Q: The target is a DUF4158 domain-containing protein from the Bacillus cereus group: MKHNLSTEDVSSVYTPTRSEMEWTSLKTKGTLQQLALLILLKTVQNLGFFTRISDIPPIIIKHIAQSAQLPIPIGVQPRYL

The starting binder is a nanobody, numbered sequentially along its chain: QVQLVETGGGLVQAGGSLRLSCATSGFLSKVLLAGWYRQAPGKERELVASIFINGITDYADSVKGRFTISRDNAKNTISLEMNSLKPDDTAVYYCNIVPLSPSDDDNWGQGTQVTVSS

Modelled complex:
Amino acid sequence: MKHNLSTEDVSSVYTPTRSEMEWTSLKTKGTLQQLALLILLKTVQNLGFFTRISDIPPIIIKHIAQSAQLPIPIGVQPRYL
Amino acid sequence: QVQLVETGGGLVQAGGSLRLSCATSGFLSKVLLAGWYRQAPGKERELVASIFINGITDYADSVKGRFTISRDNAKNTISLEMNSLKPDDTAVYYCNIVPLSPSDDDNWGQGTQVTVSS
Repeated sequence: MKHNLSTEDVSSVYTPTRSEMEWTSLKTKGTLQQLALLILLKTVQNLGFFTRISDIPPIIIKHIAQSAQLPIPIGVQPRYL
Repeated sequence: QVQLVETGGGLVQAGGSLRLSCATSGFLSKVLLAGWYRQAPGKERELVASIFINGITDYADSVKGRFTISRDNAKNTISLEMNSLKPDDTAVYYCNIVPLSPSDDDNWGQGTQVTVSS
């Protein structure tokens, strides 16, 4: 995974669409589960294969959470890792 | 486009058990999240259970300890084992998936009716 991502690279590739934010909220029971699903969705769309959330650079996780207005996980890995 | 077919519903007495099955036309190994949903008359569809690609499961509070979701990637099926059924579990049950390349059009099957008599 790339380690020196710029803000423009993250925004151009990893921003969830409105549709993606809406249907992921309907398919999950909470904000942590929704964030986990969005992270997996956006990273697999970009990489073409499944990867563990623990291997995803925090800048990407933070961007997705902020874009979807979801809480940013701090200091604790989600149980979905 | 993935096709979803739910089976296994029926009429059962309270305290009974049913096992629902969902056949998918696509490869489950390429599915990020699969779930079972239910819709009772006059109510919105609600998530009952979900399973992530890494095997982690989650359940609605109302079904925890009674329902178990599982997936069989080789058979492209998603199952919901339902035990200790209550009349409040009466609904049409639907499966649904989140594929690698989801579209804006949500694809639902016809569902399977579960009726729990008291």

A: The structures and outcomes discussed here are computed predictions rather than measurements, so real binding may differ.

Q: The first variant combines D58Y and Y59S in CDR2 with P102E in CDR3. Asp58 hydrogen-bonds to target Gln33 and Tyr80 and forms a salt bridge with Arg79. The Tyr59 backbone bonds to target Lys29, and Pro102 rests on target Trp23 and Leu41. Does predicted binding improve on the starting sequence?

A: No, it declines, and the start remains the parent sequence. The variant cannot be placed reliably on the target, and the three mutations' effects cannot be separated.

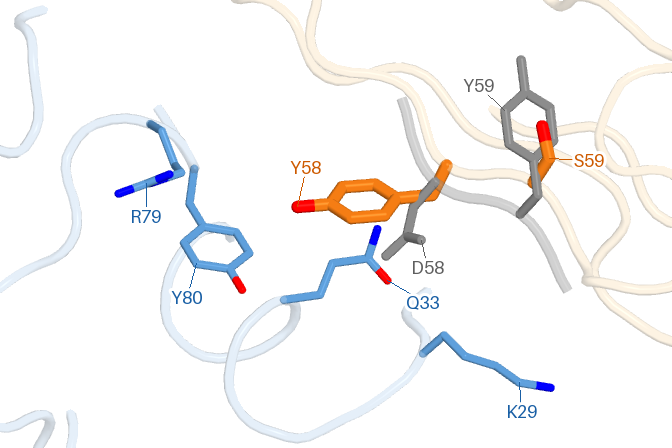
D58Y and Y59S near target Lys29, Gln33, Arg79 and Tyr80, with old side chains gray, new ones orange and target residues blue. In every panel, a dashed line is a polar contact in that particular model; some don't hold up in repeat predictions, and the text doesn't count them.

Q: Binder Asn96, in CDR3, hydrogen-bonds to target Lys27. Is the predicted effect of N96E on affinity positive, negative or null?

A: Negative. Glutamate could in principle pair with the lysine, but no dependable pose emerges, so the contacts cannot explain the loss.

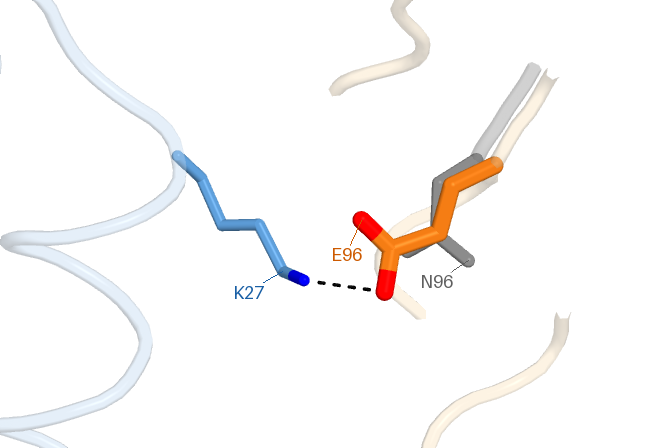
N96E beside target Lys27.

Q: Binder Val98, in CDR3, lies against target Trp23, Lys27 and Leu37. True or false: V98L is expected to weaken binding.

A: True, predicted binding weakens. The pose is uncertain, but leucine is one carbon larger and may crowd this spot.

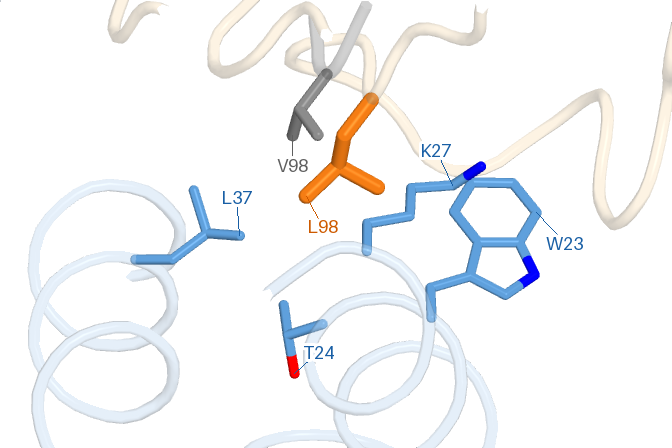
V98L among target Trp23, Thr24, Lys27 and Leu37.

Q: P102S replaces the CDR3 proline that meets target Trp23 and Leu41. Is modelled binding better than for the parent sequence?

A: No, it is worse, with no clear docking position. A small polar serine probably makes a poor partner for those two hydrophobic side chains.

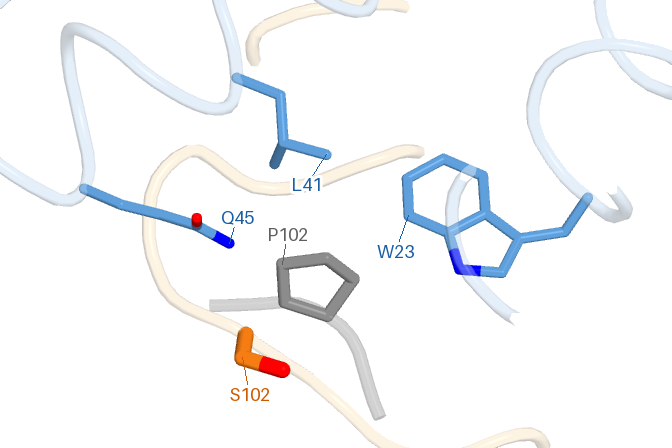
P102S laid onto the parent sequence's pose, near target Trp23, Leu41 and Gln45.

Q: P102I swaps the same proline, on target Trp23 and Leu41, for isoleucine. Is the computed effect on affinity positive, negative or null?

A: Positive, and P102I enters the parent sequence. Ile102 keeps both contacts and also reaches target Ser19 and Glu20, so its larger hydrophobic side chain seems to cover more of the helix surface. Binder Pro99 and Asp106 now meet target Trp23 while binder Val98 leaves it, and the backbone of binder Leu100 bonds to target Gln45.

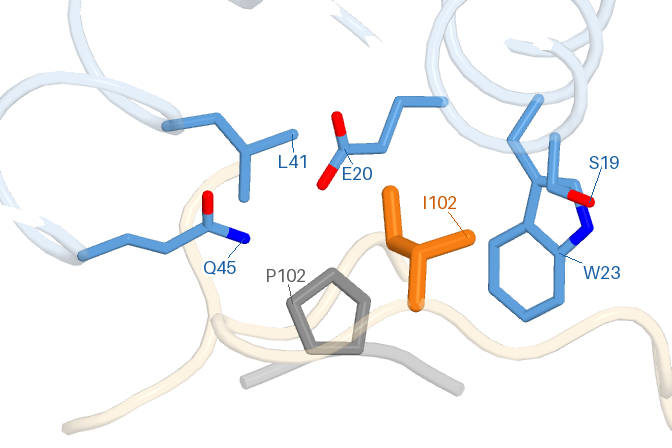
P102I with target Ser19, Glu20, Trp23, Leu41 and Gln45.

Q: Next come D58N, V98I and I102S. Asp58 bonds to target Gln33, Arg79 and Tyr80, Val98 touches target Lys27 and Leu37, and Ile102 covers the patch around target Trp23. True or false: predicted binding weakens.

A: True, and by a lot. No trustworthy pose results. Ser102 plausibly contributes, given how P102S fares, but the other mutations may also matter.

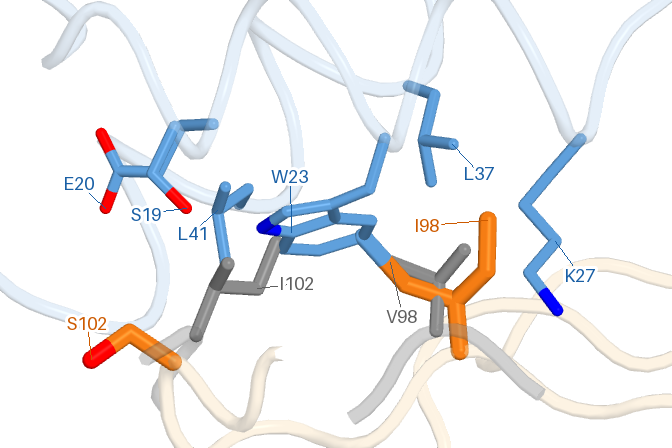
I102S and V98I with target Ser19, Glu20, Trp23, Lys27, Leu37 and Leu41.

Q: Another variant has N54F in CDR2 with V98S and L100I in CDR3. Asn54 only grazes target Tyr80 and Leu81, Val98 meets target Lys27 and Leu37, and Leu100 contacts target Val44 and Gln45. Does predicted binding improve?

A: Yes, greatly, and all three are carried forward. The pose shifts: Phe54 lies against target Leu40, Phe50, Thr51 and Arg52, Ser98 meets target Trp23, and Ile100 spans target Val44 and Phe50. Binder Leu32 gains target Trp23 and Leu40, while the binder's framework Tyr37 loses target Lys27. An aromatic ring covering hydrophobic surface is a plausible source of the gain, but no mutation can take sole credit.

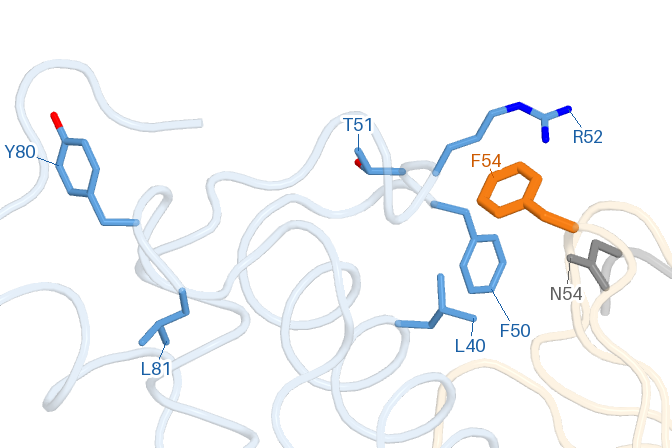
N54F with target Leu40, Phe50, Thr51, Arg52, Tyr80 and Leu81.

Q: Now take K30R, F54N and D58N. Lys30, in CDR1, brushes target Phe50, Phe54 covers the patch around it, and Asp58 now bonds to the backbone of target Lys29 and Gly30. Is the expected effect on affinity positive, negative or null?

A: Strongly negative, and the binder's placement is uncertain. Losing the ring at 54, the charge at 58, or both could be responsible.

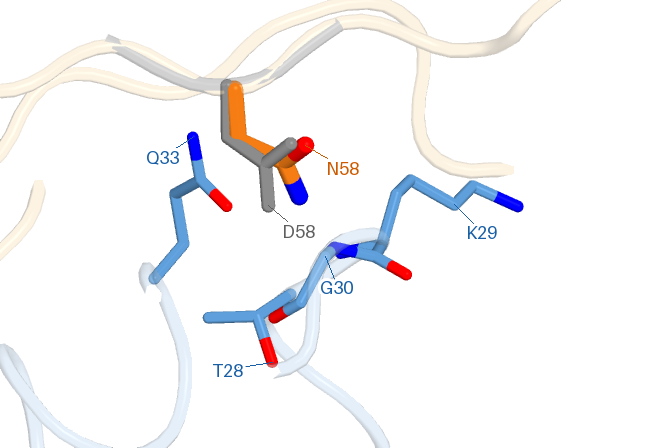
D58N laid onto the parent sequence's pose, near target Thr28, Lys29, Gly30 and Gln33.

Q: Binder Leu32, in CDR1, nestles among target Trp23, Leu37, Leu40, Leu41 and Phe50. True or false: L32V weakens modelled binding.

A: True, it becomes weaker. Val32 keeps target Leu37, Leu40 and Phe50 but loses Trp23 and Leu41, suggesting it is too short to fill this hydrophobic site.

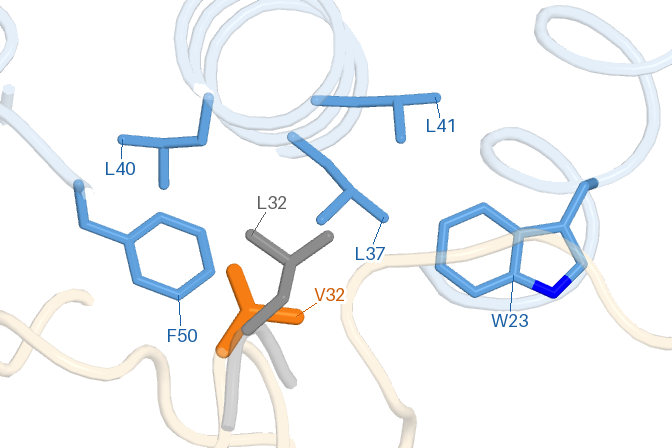
L32V among target Trp23, Leu37, Leu40, Leu41 and Phe50.

Q: K30R alone changes the lysine that skims target Phe50. Does predicted binding improve on the parent sequence?

A: No, it is on a par, so Lys30 stays. Arginine makes the same marginal contact. This suggests that the earlier triple's loss comes from F54N, D58N or both.

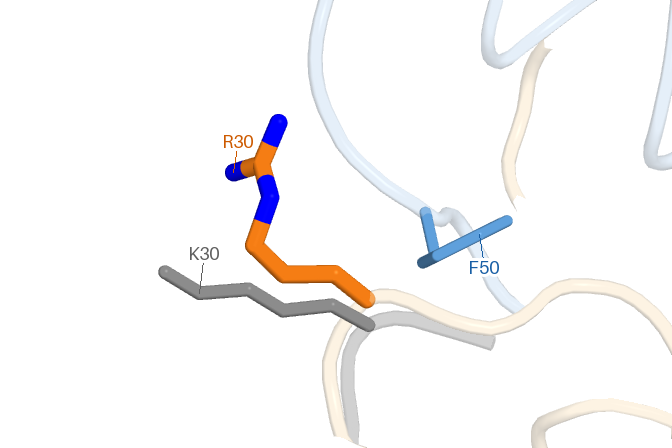
K30R beside target Phe50.

Q: Consider L32F, D58H and D104M. Leu32 fills the site around target Leu37, Asp58 bonds to target Lys29 and Gly30, and Asp104, in CDR3, hardly reaches target Trp23. Is the computed effect on affinity positive, negative or null?

A: Very negative, without a reliable pose. Phenylalanine may be too bulky, or histidine may disrupt the backbone bonds, but neither idea is tested alone.

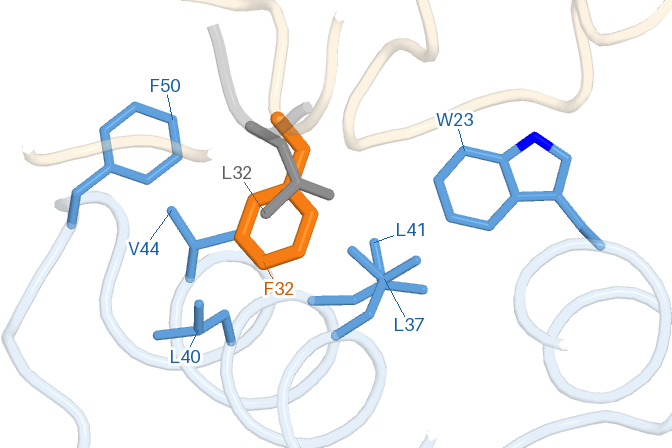
L32F among target Trp23, Leu37, Leu40, Leu41, Val44 and Phe50.

Q: Besides bonding to target Lys29 and Gly30, binder Asp58 sits against target Thr28 and Gln33. True or false: D58N alone weakens predicted binding.

A: True, it becomes far weaker. Asn58 keeps the bond to target Lys29 but loses the one to Gly30, and binder Thr57 loses its backbone bond to target Gln33. Aspartate has two oxygens that can accept hydrogen bonds from backbone NH groups. Asparagine has one and no charge, which probably suits this loop less well.

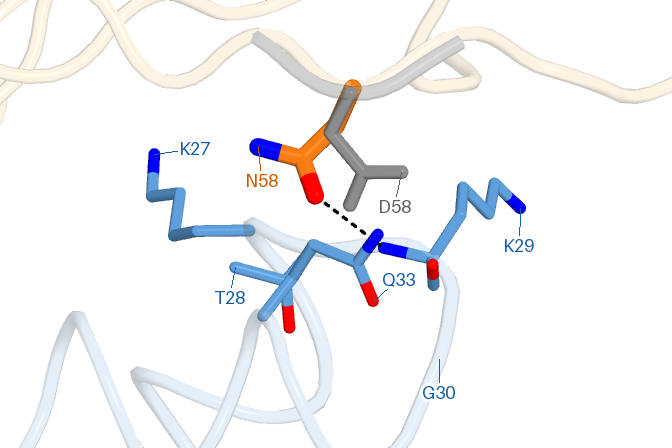
D58N with target Lys27, Thr28, Lys29, Gly30 and Gln33.

Q: Binder Asp104's neighbor in CDR3, Asp105, has no lasting contact with the target. Does D105P improve modelled binding?

A: Yes, and it joins the parent sequence. Pro105 has no steady contact either, but binder Ser98 gains a hydrogen bond and Asp106 a salt bridge, both to target Lys27, and binder Ile102 regains target Ser19. Binder Leu32 and Phe52 lose target Trp23 and Thr28, respectively. Proline restricts the backbone, so it may hold the loop in a helpful shape.

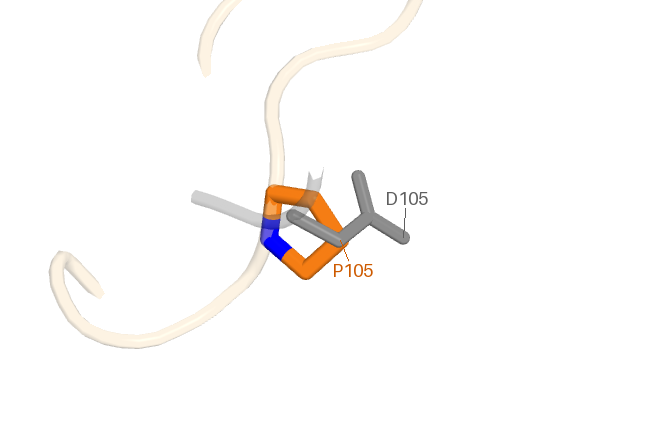
D105P, with no target residue close enough to be drawn.

Q: F52I, I53F and I56F all lie in CDR2. Phe52 covers target Gln33, Ala36, Leu37 and Leu40, binder Ile53 meets target Phe50, and binder Ile56 meets target Leu81. Is the predicted effect on affinity positive, negative or null?

A: Strongly negative. Ile52 keeps only target Gln33 and Leu37, Phe53 stays on target Phe50, and Phe56 moves to the target's Ala36 and Ile53. Binder Phe54 also loses target Phe50. All three remain hydrophobic, so the trouble is probably shape.

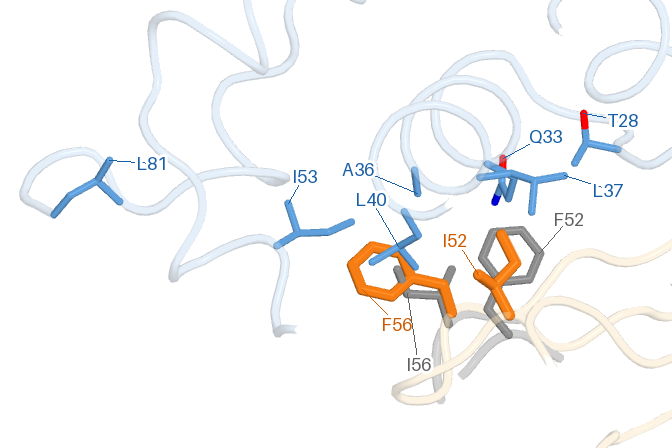
F52I and I56F with target Gln33, Ala36, Leu37, Leu40, Ile53 and Leu81.

Q: Binder Ile102 touches target Ser19, Glu20, Trp23 and Leu41. True or false: I102A is expected to weaken binding.

A: True, predicted binding falls. Ala102 reaches only target Trp23, and binder Leu32 and Phe52 lose target Leu41 and Leu40, respectively. A methyl group seems too small for this patch.

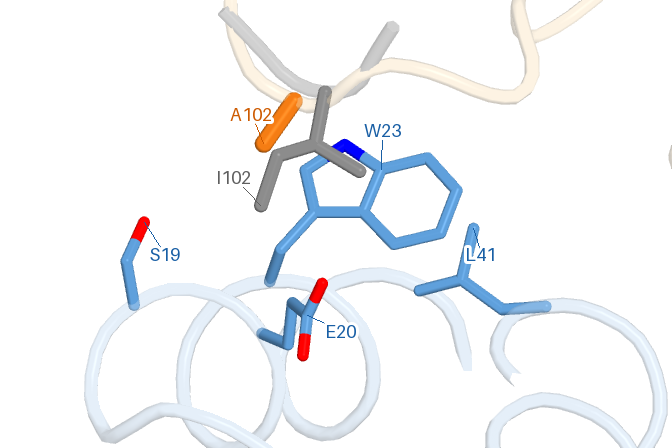
I102A with target Ser19, Glu20, Trp23 and Leu41.

Q: Now take L32M, I56V and P99Y. Leu32 touches target Leu37, Leu40, Leu41 and Phe50, Ile56 meets target Leu81, and Pro99, in CDR3, grazes target Trp23. Does computed binding improve?

A: No, it drops steeply. Met32 adds target Trp23, but Val56 and Tyr99 make no consistent contact, and the hydrogen bond to target Lys27 passes from binder Ser98 to Asn96. Lost packing or an altered CDR3 shape could be the cause, though neither is isolated.

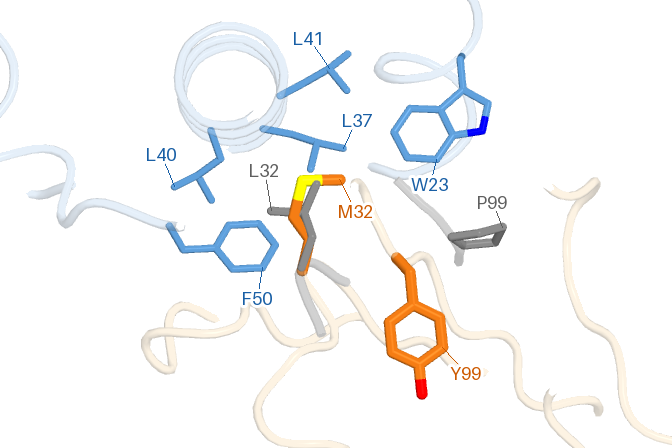
L32M and P99Y with target Trp23, Leu37, Leu40, Leu41 and Phe50.

Q: I102P restores the original proline where isoleucine spans target Ser19, Glu20, Trp23 and Leu41. Is the modelled effect on affinity positive, negative or null?

A: Negative. Pro102 touches only target Trp23, so isoleucine's reach appears to matter in the shifted pose too.

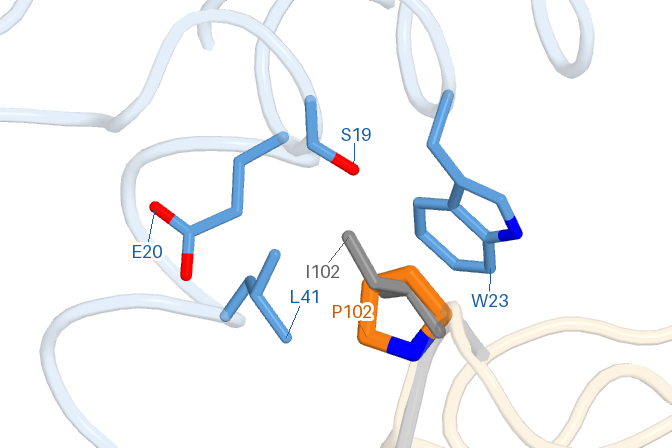
I102P with target Ser19, Glu20, Trp23 and Leu41.

Q: Binder Phe52 lies across target Gln33, Ala36, Leu37 and Leu40. True or false: F52V weakens predicted binding.

A: True, it becomes weaker. Val52 retains only target Leu37. The broad ring probably bridges successive helical turns that a smaller branched side chain cannot.

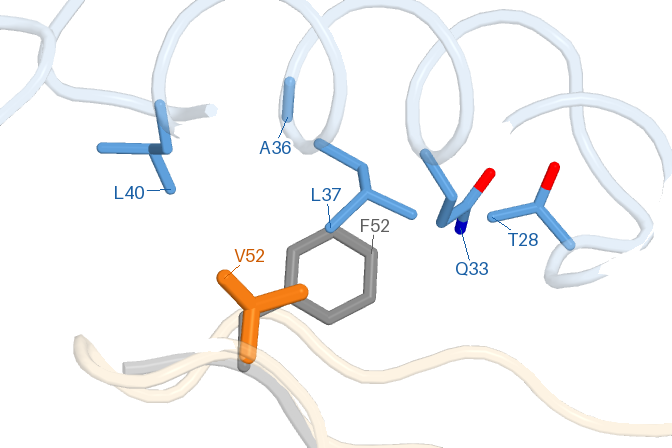
F52V with target Thr28, Gln33, Ala36, Leu37 and Leu40.

Q: Binder Ile53 rests on target Phe50. Does I53F alone improve predicted binding over the parent sequence?

A: No, it declines greatly. Phe53 still meets target Phe50, but binder Asp58 loses its bond to target Gly30. The larger ring may displace CDR2, although the contacts only partly explain so large a loss.

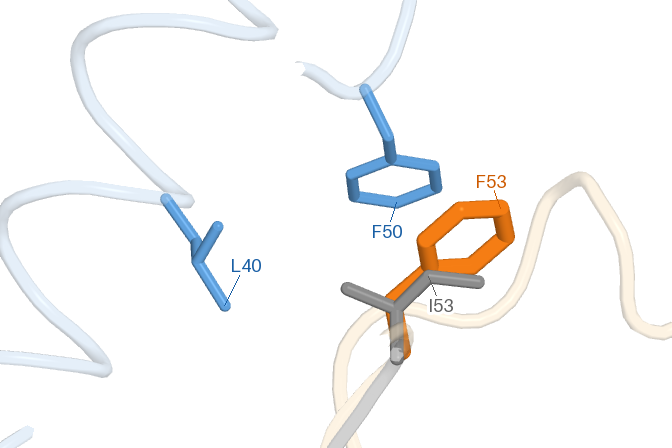
I53F beside target Leu40 and Phe50.

Q: Which design comes out best overall?

A: The one carrying N54F, V98S, L100I, P102I and D105P. It has a confidently modelled interface and is predicted to bind far better than the start. Its sequence is: QVQLVETGGGLVQAGGSLRLSCATSGFLSKVLLAGWYRQAPGKERELVASIFIFGITDYADSVKGRFTISRDNAKNTISLEMNSLKPDDTAVYYCNISPISISDPDNWGQGTQVTVSS

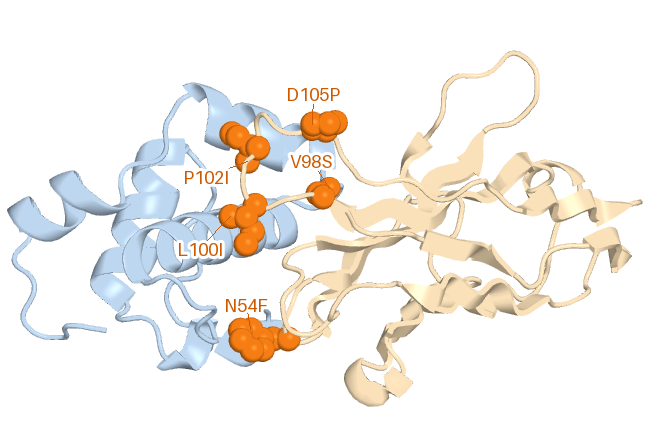
The final complex, with the target pale blue, the binder pale orange and side chains that differ from the start as orange spheres.

Q: What does this target want from a binder?

A: The predictions favor closely fitted hydrophobic side chains over target Trp23, Leu37, Leu40, Leu41 and Phe50. On the binder, single mutations support leucine at 32, phenylalanine at 52, and isoleucine at 53 and 102. Phe54, Ser98 and Ile100 are favored as a group.

They also favor specific polar contacts, above all binder Asp58 against the backbone of target Lys29 and Gly30. Binder Ser98 and Asp106 engage target Lys27, perhaps helped by proline at 105.

The changes they disfavor in the binder are shrinking 32, 52 or 102, enlarging 53 to phenylalanine, and replacing Asp58, even with asparagine. In the starting design, they also disfavor leucine at 98 and glutamate at 96.